# Editing a minibinder against a putative transmembrane anchor protein

The target was a putative transmembrane anchor protein from Hyphomicrobiales.

Target sequence: MQTTPQQGSSILDRIIREFGVSAAYAQDAMRTDEMSVTLQPGEATEIKLTMVKGAKATYVWTTVGGGVNYDMHADGNSGETTSYKKGRAEPTDSGEMEAAFDGKHGWFWRNRTGGAVTITLKTNGAYSDIKRVM

Starting binder: DLEIKSVDIRFNPRDDTFTADVEYTDRDGRDRIRFRFRWDGRDISFIDYRAYNTPSGRRFRAVERLRRIARRYALRSAERWYDV

Structure prediction before any mutation:
């Protein structure tokens, strides 16, 4: 069940030193991030990973305070778009996202409950950036 | 020959503004343009743009083409409010 983490730190360190690559570019091996967002009733947010086609990221998000509606989706650099997964009134989802094209891949969440909902997203995988875009 | 390398859309809820950072290449190299749009609850309207490396209005058709693409990305983001 537990996979061995990719421990390419010495190789990545050499690449960074030798070519002057930023830490963000060294993320081609693996990256781990956690973000939390609190949504008031009716609010939405969106978090996106920058991925190249074929890259994979595992994720889990959970909520406190209620369920959320969501669309796990992507917008490509050349106008591509897809929805990987949708759900309504869910307290959690987890899985693996494989980028169908180069672009921004992530989650839109909407709180249609009457109370505040806090979402915590954890990601691990091959992406060069993570941003809250909404 | 015009190729979009990335589109980064961000929303500012304080003033309902989308910012689209578009990185692209053409025969003359790589450049980046920032477009701004306002969301009024139903539609997306254009505010302005700024090209980072190549100032001026001699890029009329490329800028107009990139603006329409960026607006479409912003509109898709806004429309999720109705579907989700």
């Amino acid at each position: 069940m537990q996979t061995t983490p990719q421990q390419g730190s010495s190789i990545l360190d050499r690449i960074i030193r030798e070519f002057g690559v930023s830490a963000a570019y060294a993320q081609d091996a693996m990256r781990t991030d956690e973000m939390s967002v609190t949504l008031q009733p009716g609010e939405a947010t969106e978090i996106k990973l920058t991925m190249v086609k074929g890259a994979k990221a595992t994720y889990v998000w959970t909520t406190v305070g209620g369920g959320v509606n969501y669309d796990m989706h992507a917008d490509g650099n050349s106008g591509e778009t897809t929805s990987y997964k949708k759900g309504r009134a869910e307290p959690t989802d987890s899985g693996e996202m494989e980028a169908a094209f180069d672009g921004k891949h992530g989650w839109f969440w909407r709180n249609r409950t009457g109370g505040a909902v806090t979402i915590t997203l954890k990601t691990n995988g091959a992406y060069s950036d993570i941003k809250r875009v909404m | 020959d015009l190729e979009i390398k990335s589109v980064d859309i961000r929303f500012n809820p304080r003033d309902d503004t989308f910012t689209a950072d578009v990185e692209y290449t053409d025969r003359d190299g790589r450049d980046r343009i920032r477009f701004r749009f306002r969301w009024d609850g139903r539609d997306i309207s254009f505010i302005d743009y700024r090209a980072y490396n190549t100032p001026s209005g001699r890029r009329f058709r490329a800028v107009e083409r990139l603006r329409r693409i960026a607006r479409r990305y912003a509109l898709r983001s806004a429309e999720r409010w109705y579907d989700v």

Every structure and binding outcome here was computed, and none was measured.

1. The first mutant, I4T with R80Q, showed a large predicted loss against the starting design, our initial reference. Binder I4, on the first strand, had rested against target N77. Helical R80 had formed a salt bridge with target D75, a hydrogen bond to H73 and contact with F108. The mutant could not be placed reliably; losing that positive charge was a plausible cause, though I4T may have contributed.

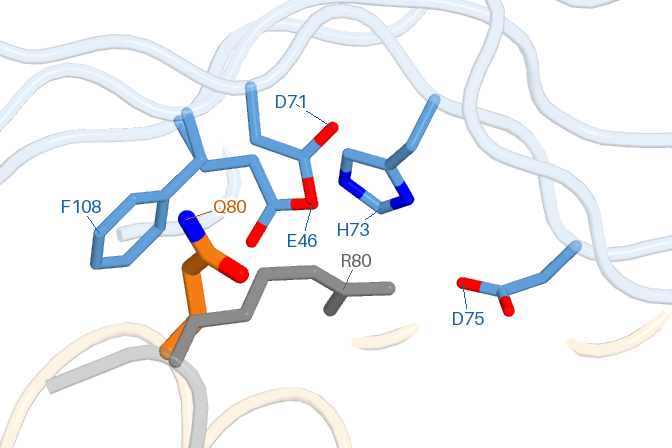
R80Q overlaid on the earlier pose near target H73, D75 and F108, with the old side chain gray, the new one orange and target residues blue. Only one of the repeated predictions is pictured each time, with dashes for its possible hydrogen bonds; the text counts only contacts that most of the models share.

2. I4N with W81D came out far behind in the prediction. Binder W81, on the helix, had lain against target A44, R110 and M134. Small, charged aspartate offers little to such a partly nonpolar patch, which may explain why no dependable binding arrangement emerged, although position 4 changed too.

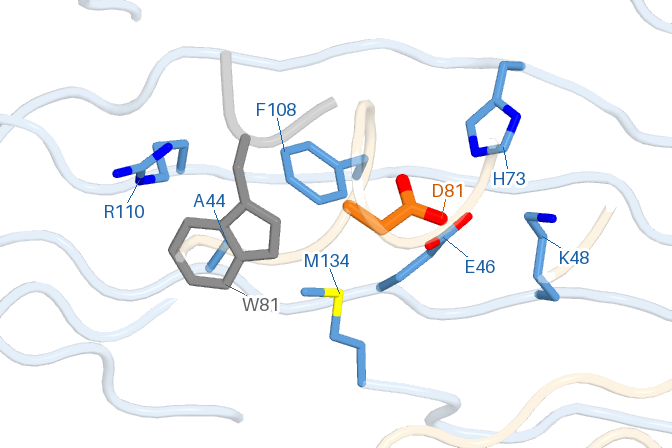
W81D overlaid on the earlier pose near target A44, R110 and M134.

3. E23I with R32P gave a predicted gain and became the reference. Neither binder position, one in the second strand and one in a loop, made lasting contact with the target before or after, so the contacts did not explain the result.

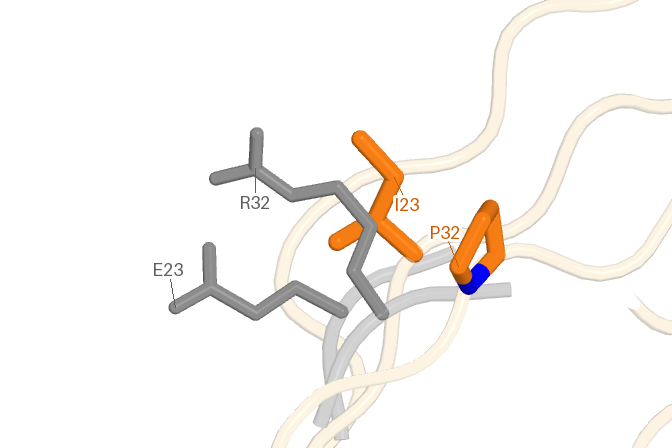
E23I and R32P, with no target residue close enough to draw.

4. S6G with D31Q left the prediction essentially unchanged, and the reference stayed. Binder S6 had only grazed target K104, and glycine grazed K104 and N77. Binder loop position 31 remained out of contact, while W81 picked up target F108.

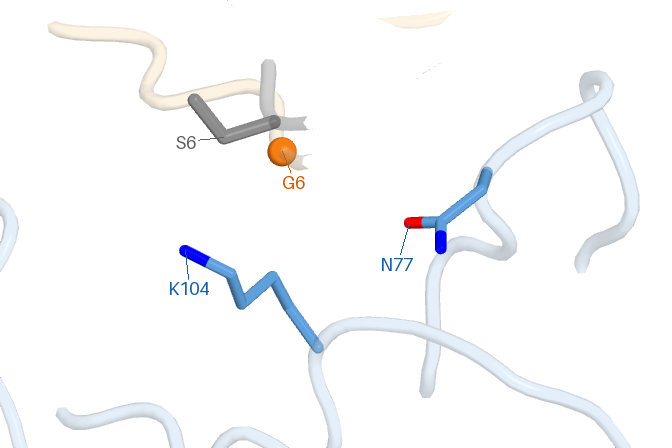
S6G beside target N77 and K104.

5. For R72M with W81D, the predicted effect was strongly negative. Helical R72 of the binder had hydrogen-bonded to the backbone of target G79, which methionine's side chain cannot do. Again the complex was too uncertain to interpret. Two such results with W81D cast suspicion on the aspartate, without isolating it.

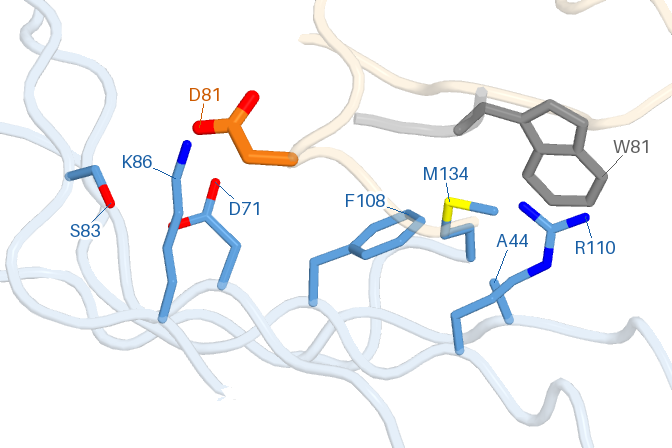
W81D overlaid on the earlier pose near target A44, F108, R110 and M134.

6. D8E, V22L and W81Y together brought a large predicted gain and were carried forward. Binder Y81 kept tryptophan's contacts with target A44, R110 and M134, including the backbone hydrogen bond to R110, and added F108. Binder E8 gave up aspartate's salt bridges to target K104 and K131 and merely brushed V133, while position 22 stayed off the interface. The smaller aromatic ring may have fitted better, but the three edits shared the credit.

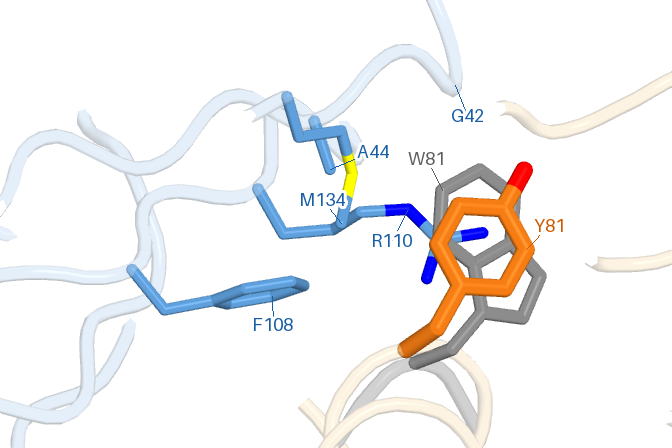
W81Y among target A44, F108, R110 and M134.

7. The mutant with I4N, I9L and R72H came out about level in the prediction and was not kept. Binder N4 hydrogen-bonded to the backbone of target N77 but lost isoleucine's contact with K104. Binder L9 lay against target D75, abandoning a backbone pairing with V133 and contact with M134. Binder H72 gained a hydrogen bond to target T81, and V7 and Y73 added contacts, so gains may have offset losses.

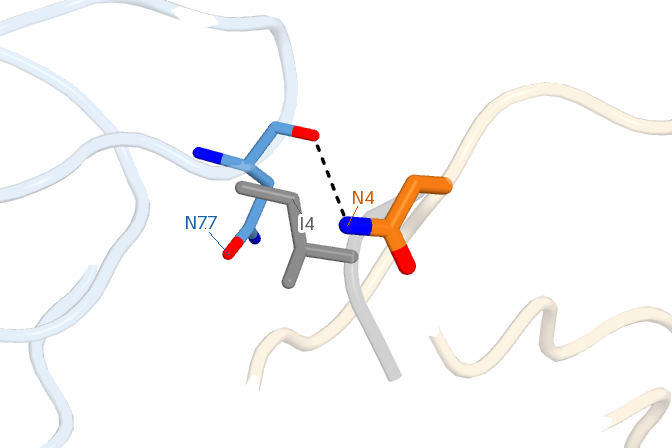
I4N beside target N77, with the old binder overlaid on the new pose.

8. E3K with R72N was expected to be a stronger binder and took over as the reference. Binder position 3 skimmed target N77 with either side chain, and position 72 lost its faint contact with G79. Both edits altered charge at the interface's margin, but no new contact accounted for the gain.

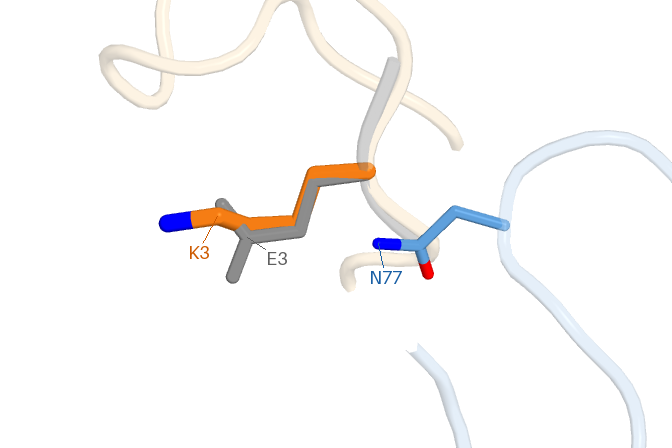
E3K beside target N77.

9. L2A with K3V produced a predicted loss. Both binder positions lost their light touch on target N77, and the first strand rearranged its contacts. The backbone hydrogen bond to target N77 passed from binder I4 to K5, and V7 left target V133 for a backbone bond to K104. These peripheral residues perhaps helped position the strand.

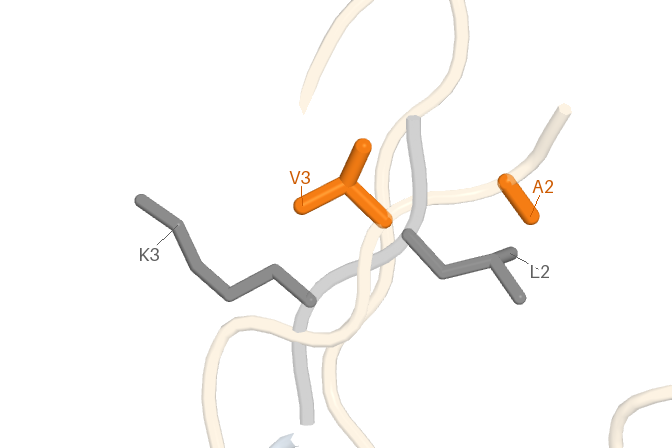
L2A and K3V, with the old binder overlaid on the new pose and no target residue close enough to draw.

10. I4L with R76I was expected to be a much weaker binder. Binder L4 lost the backbone hydrogen bond to target N77 and only skimmed N77 and K104. On the helix, I76 still leaned on target T81, but could not reproduce arginine's hydrogen bond to it or the salt bridge with D75. Either loss could have mattered.

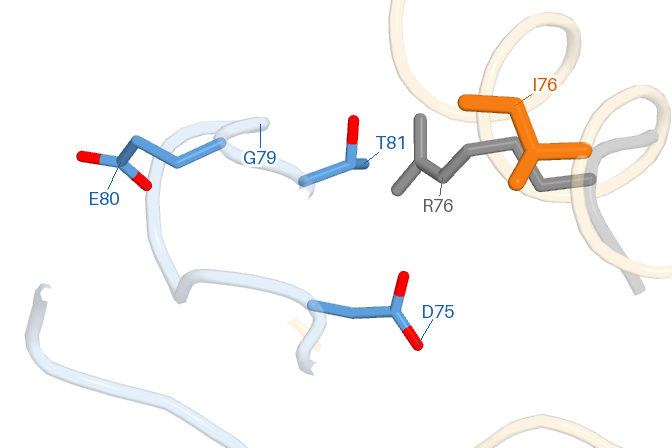
R76I near target D75 and T81.

11. I9V with Y81V fell far behind in the prediction, and the binder moved on the target. Binder V9 lost its backbone pairing with target V133 and its contact with M134. Binder V81 kept target F108 and the backbone bond to R110, but no longer covered A44 or R110. Both smaller side chains presumably filled their sites less well, and new polar contacts from binder E8 and Y73 did not compensate.

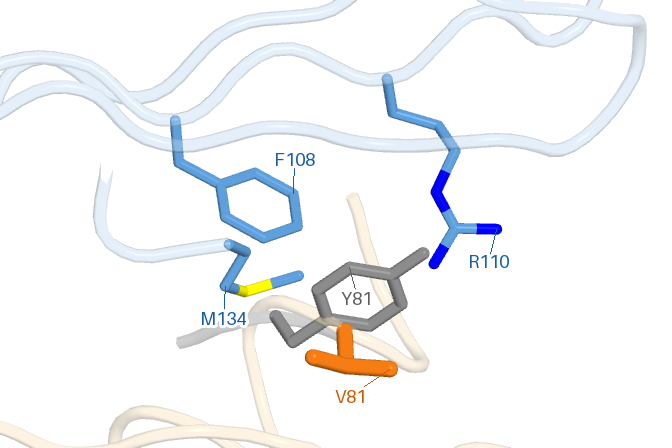
Y81V near target F108, R110 and M134, with the old binder overlaid on the new pose.

12. A large predicted loss followed R80N with D83E. In the reference, binder R80 formed a salt bridge with target D71, hydrogen-bonded to H73 and lay against F108, while binder D83 bonded through its backbone to target R88. No trustworthy complex emerged. Like glutamine earlier, asparagine lacked arginine's reach and charge, a likely but unisolated cause.

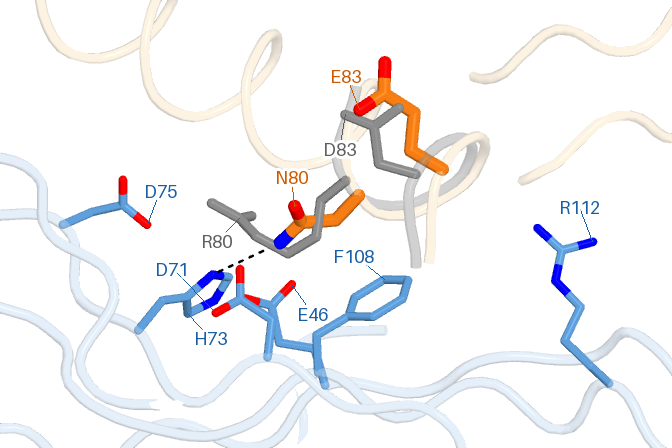
R80N and D83E near target D71, H73, F108 and R112.

13. The predicted effect of L2D, Y82F and D83S was negative. At the end of the binder's helix, positions 82 and 83 lost their backbone hydrogen bonds to target R112 and R88, suggesting that these side chains helped position the main chain. Binder D2 grazed target S78 instead of N77, and I4 lost its hold on N77 and K104.

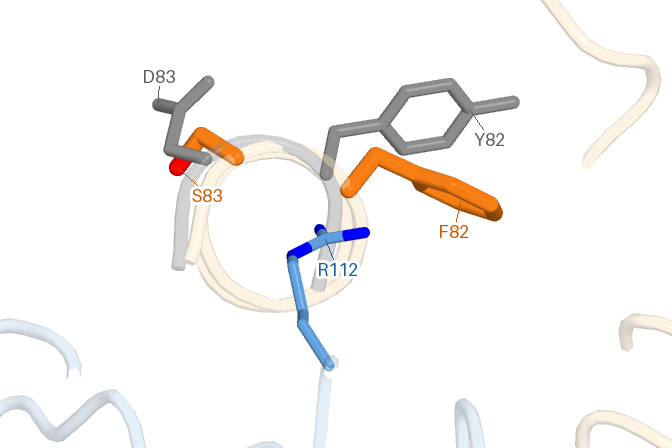
Y82F and D83S near target R112.

14. I4A, I69H and V84I came out far behind in the prediction. Binder A4 and helical H69 retained only glancing contact with target N77 and S78, where the isoleucines had sat snugly. Binder I84 kept its backbone bonds to target N69 and R112, exchanging Y70 for D71. The binder shifted, and its first strand left target V133 and M134, possibly for want of the two isoleucines.

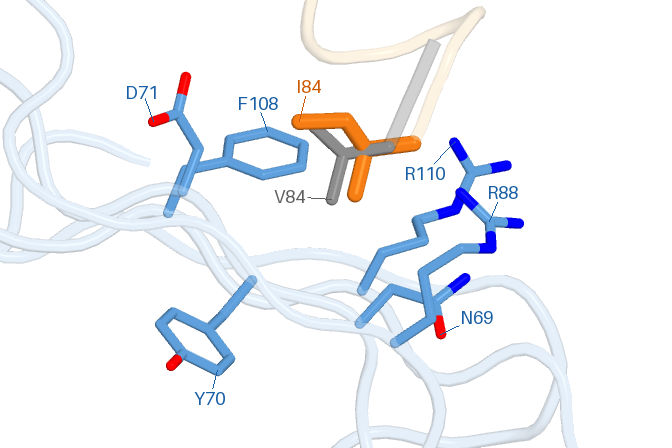
V84I near target N69, Y70, D71 and F108.

15. K3R, Y73L and Y82E gave a large predicted loss. On the binder's helix, L73 still met target D75 and added G79, but lacked a hydroxyl to replace tyrosine's hydrogen bond to K48. Binder E82 lost the backbone bond to target R112, and R3 drifted from N77. The binder also moved, weakening its first strand's contacts, so no single edit could be blamed.

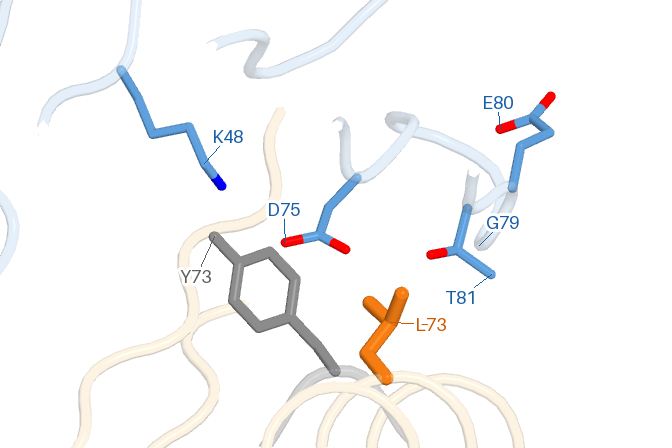
Y73L near target K48, D75 and G79.

16. K3T with V84Y was expected to be a weaker binder. The binder's terminal tyrosine kept valine's contacts and added target D71, K86 and R88. However, binder T3 lost touch with target N77, and the first strand rearranged much as in mutant 9. A broader footprint at one end apparently did not offset disruption at the other.

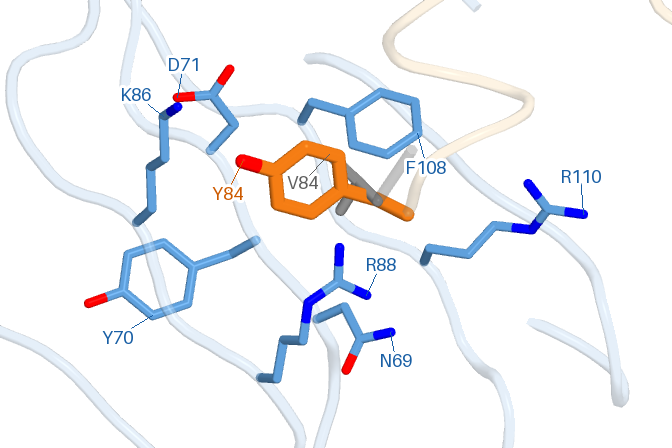
V84Y near target N69, Y70, D71, K86, R88 and F108.

17. For I9L with Y81R, the predicted effect was strongly negative, and the binder could not be positioned with any certainty. Binder I9 had paired with target V133, and Y81 had covered A44, F108 and R110. Since I9L had appeared in a neutral mutant, suspicion fell more on replacing the ring with a positive charge beside target R110.

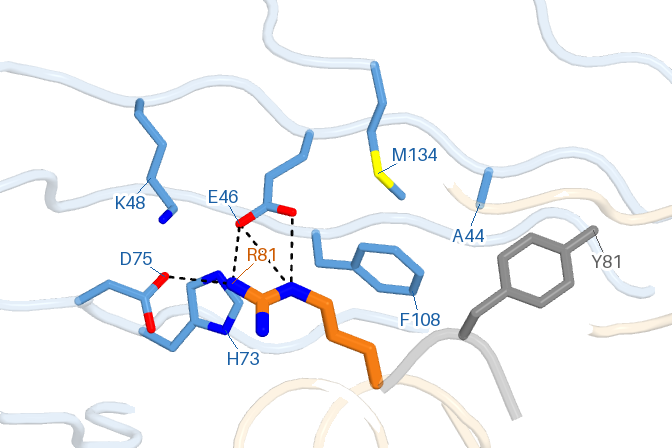
Y81R near target A44, F108 and M134.

18. E8K with I9M showed a large predicted loss. Both binder positions came away from the target, removing the backbone pairing with V133 and the contact with M134, while binder I4 and V7 also lost contacts. Flexible methionine may have supported the strand less well than branched isoleucine, or the charge reversal may have disfavored approaching the target's nearby lysines.

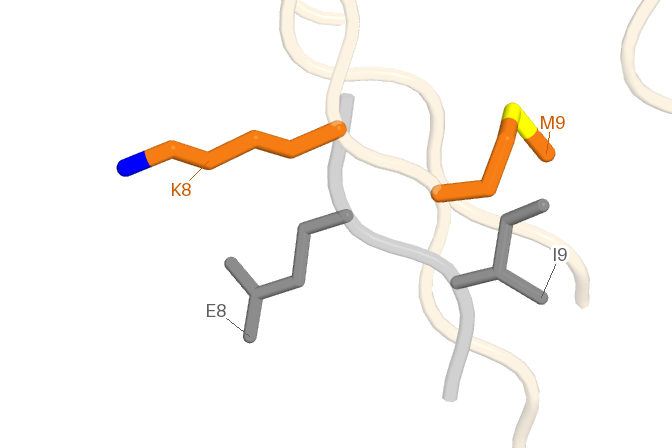
I9M and E8K, with the old binder overlaid on the new pose and no target residue close enough to draw.

19. V7L with R76E finished far behind in the prediction. Binder L7 lost valine's contact with target V133. Binder E76 still touched target T81, but lost the hydrogen bond to it and the salt bridge with D75, which glutamate would tend to repel. The binder shifted, and I9 left target V133 and M134.

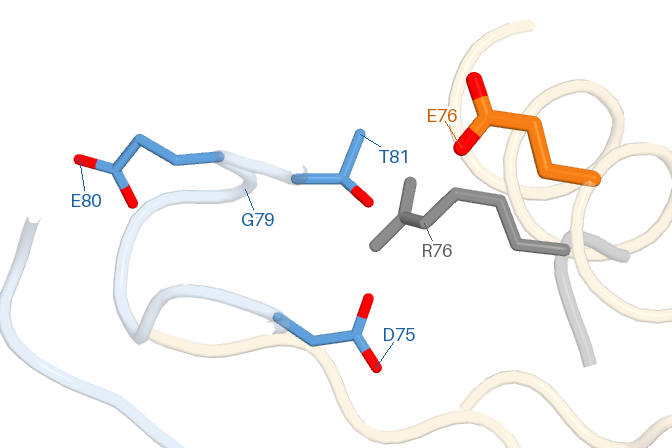
R76E near target D75 and T81.

The best design was mutant 8, carrying E3K, D8E, V22L, E23I, R32P, R72N and W81Y. It came out far ahead of the start in the prediction, with a confidently modelled interface.

Final binder: DLKIKSVEIRFNPRDDTFTADLIYTDRDGRDPIRFRFRWDGRDISFIDYRAYNTPSGRRFRAVERLRRIARNYALRSAERYYDV

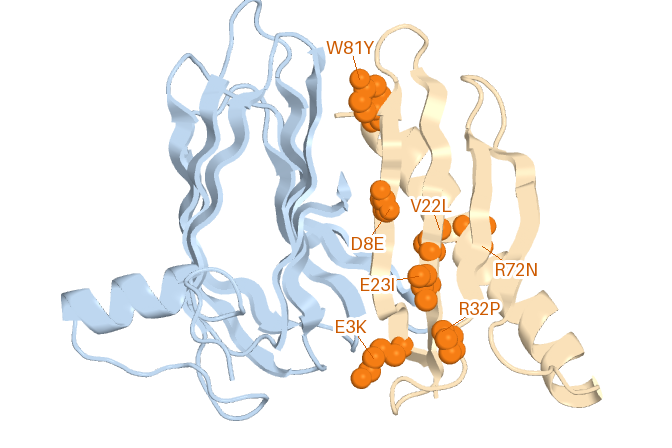
The whole final complex, with the target pale blue, the binder pale orange and side chains that differ from the start as orange spheres.

So what did this target want? Because every mutant combined edits, each preference remains an inference. On the binder's helix, the predictions favored long, positive side chains at 76 and 80, reaching target D75 and D71, and an aromatic ring at 81 over target A44, F108 and R110, with tyrosine in the best design. They also favored keeping binder Y73 bonded to target K48, I69 against target S78, and Y82, D83 and V84 placed for backbone bonds to target R112, R88 and N69.

On the binder's first strand, the predictions favored branched, nonpolar I4, V7 and I9, holding target N77, K104, V133 and M134, although one mutant replaced I4 and I9 without a net cost. They disfavored removing either helical arginine, putting a small or charged residue at 81, and most edits that disturbed the strand, even when new contacts appeared elsewhere.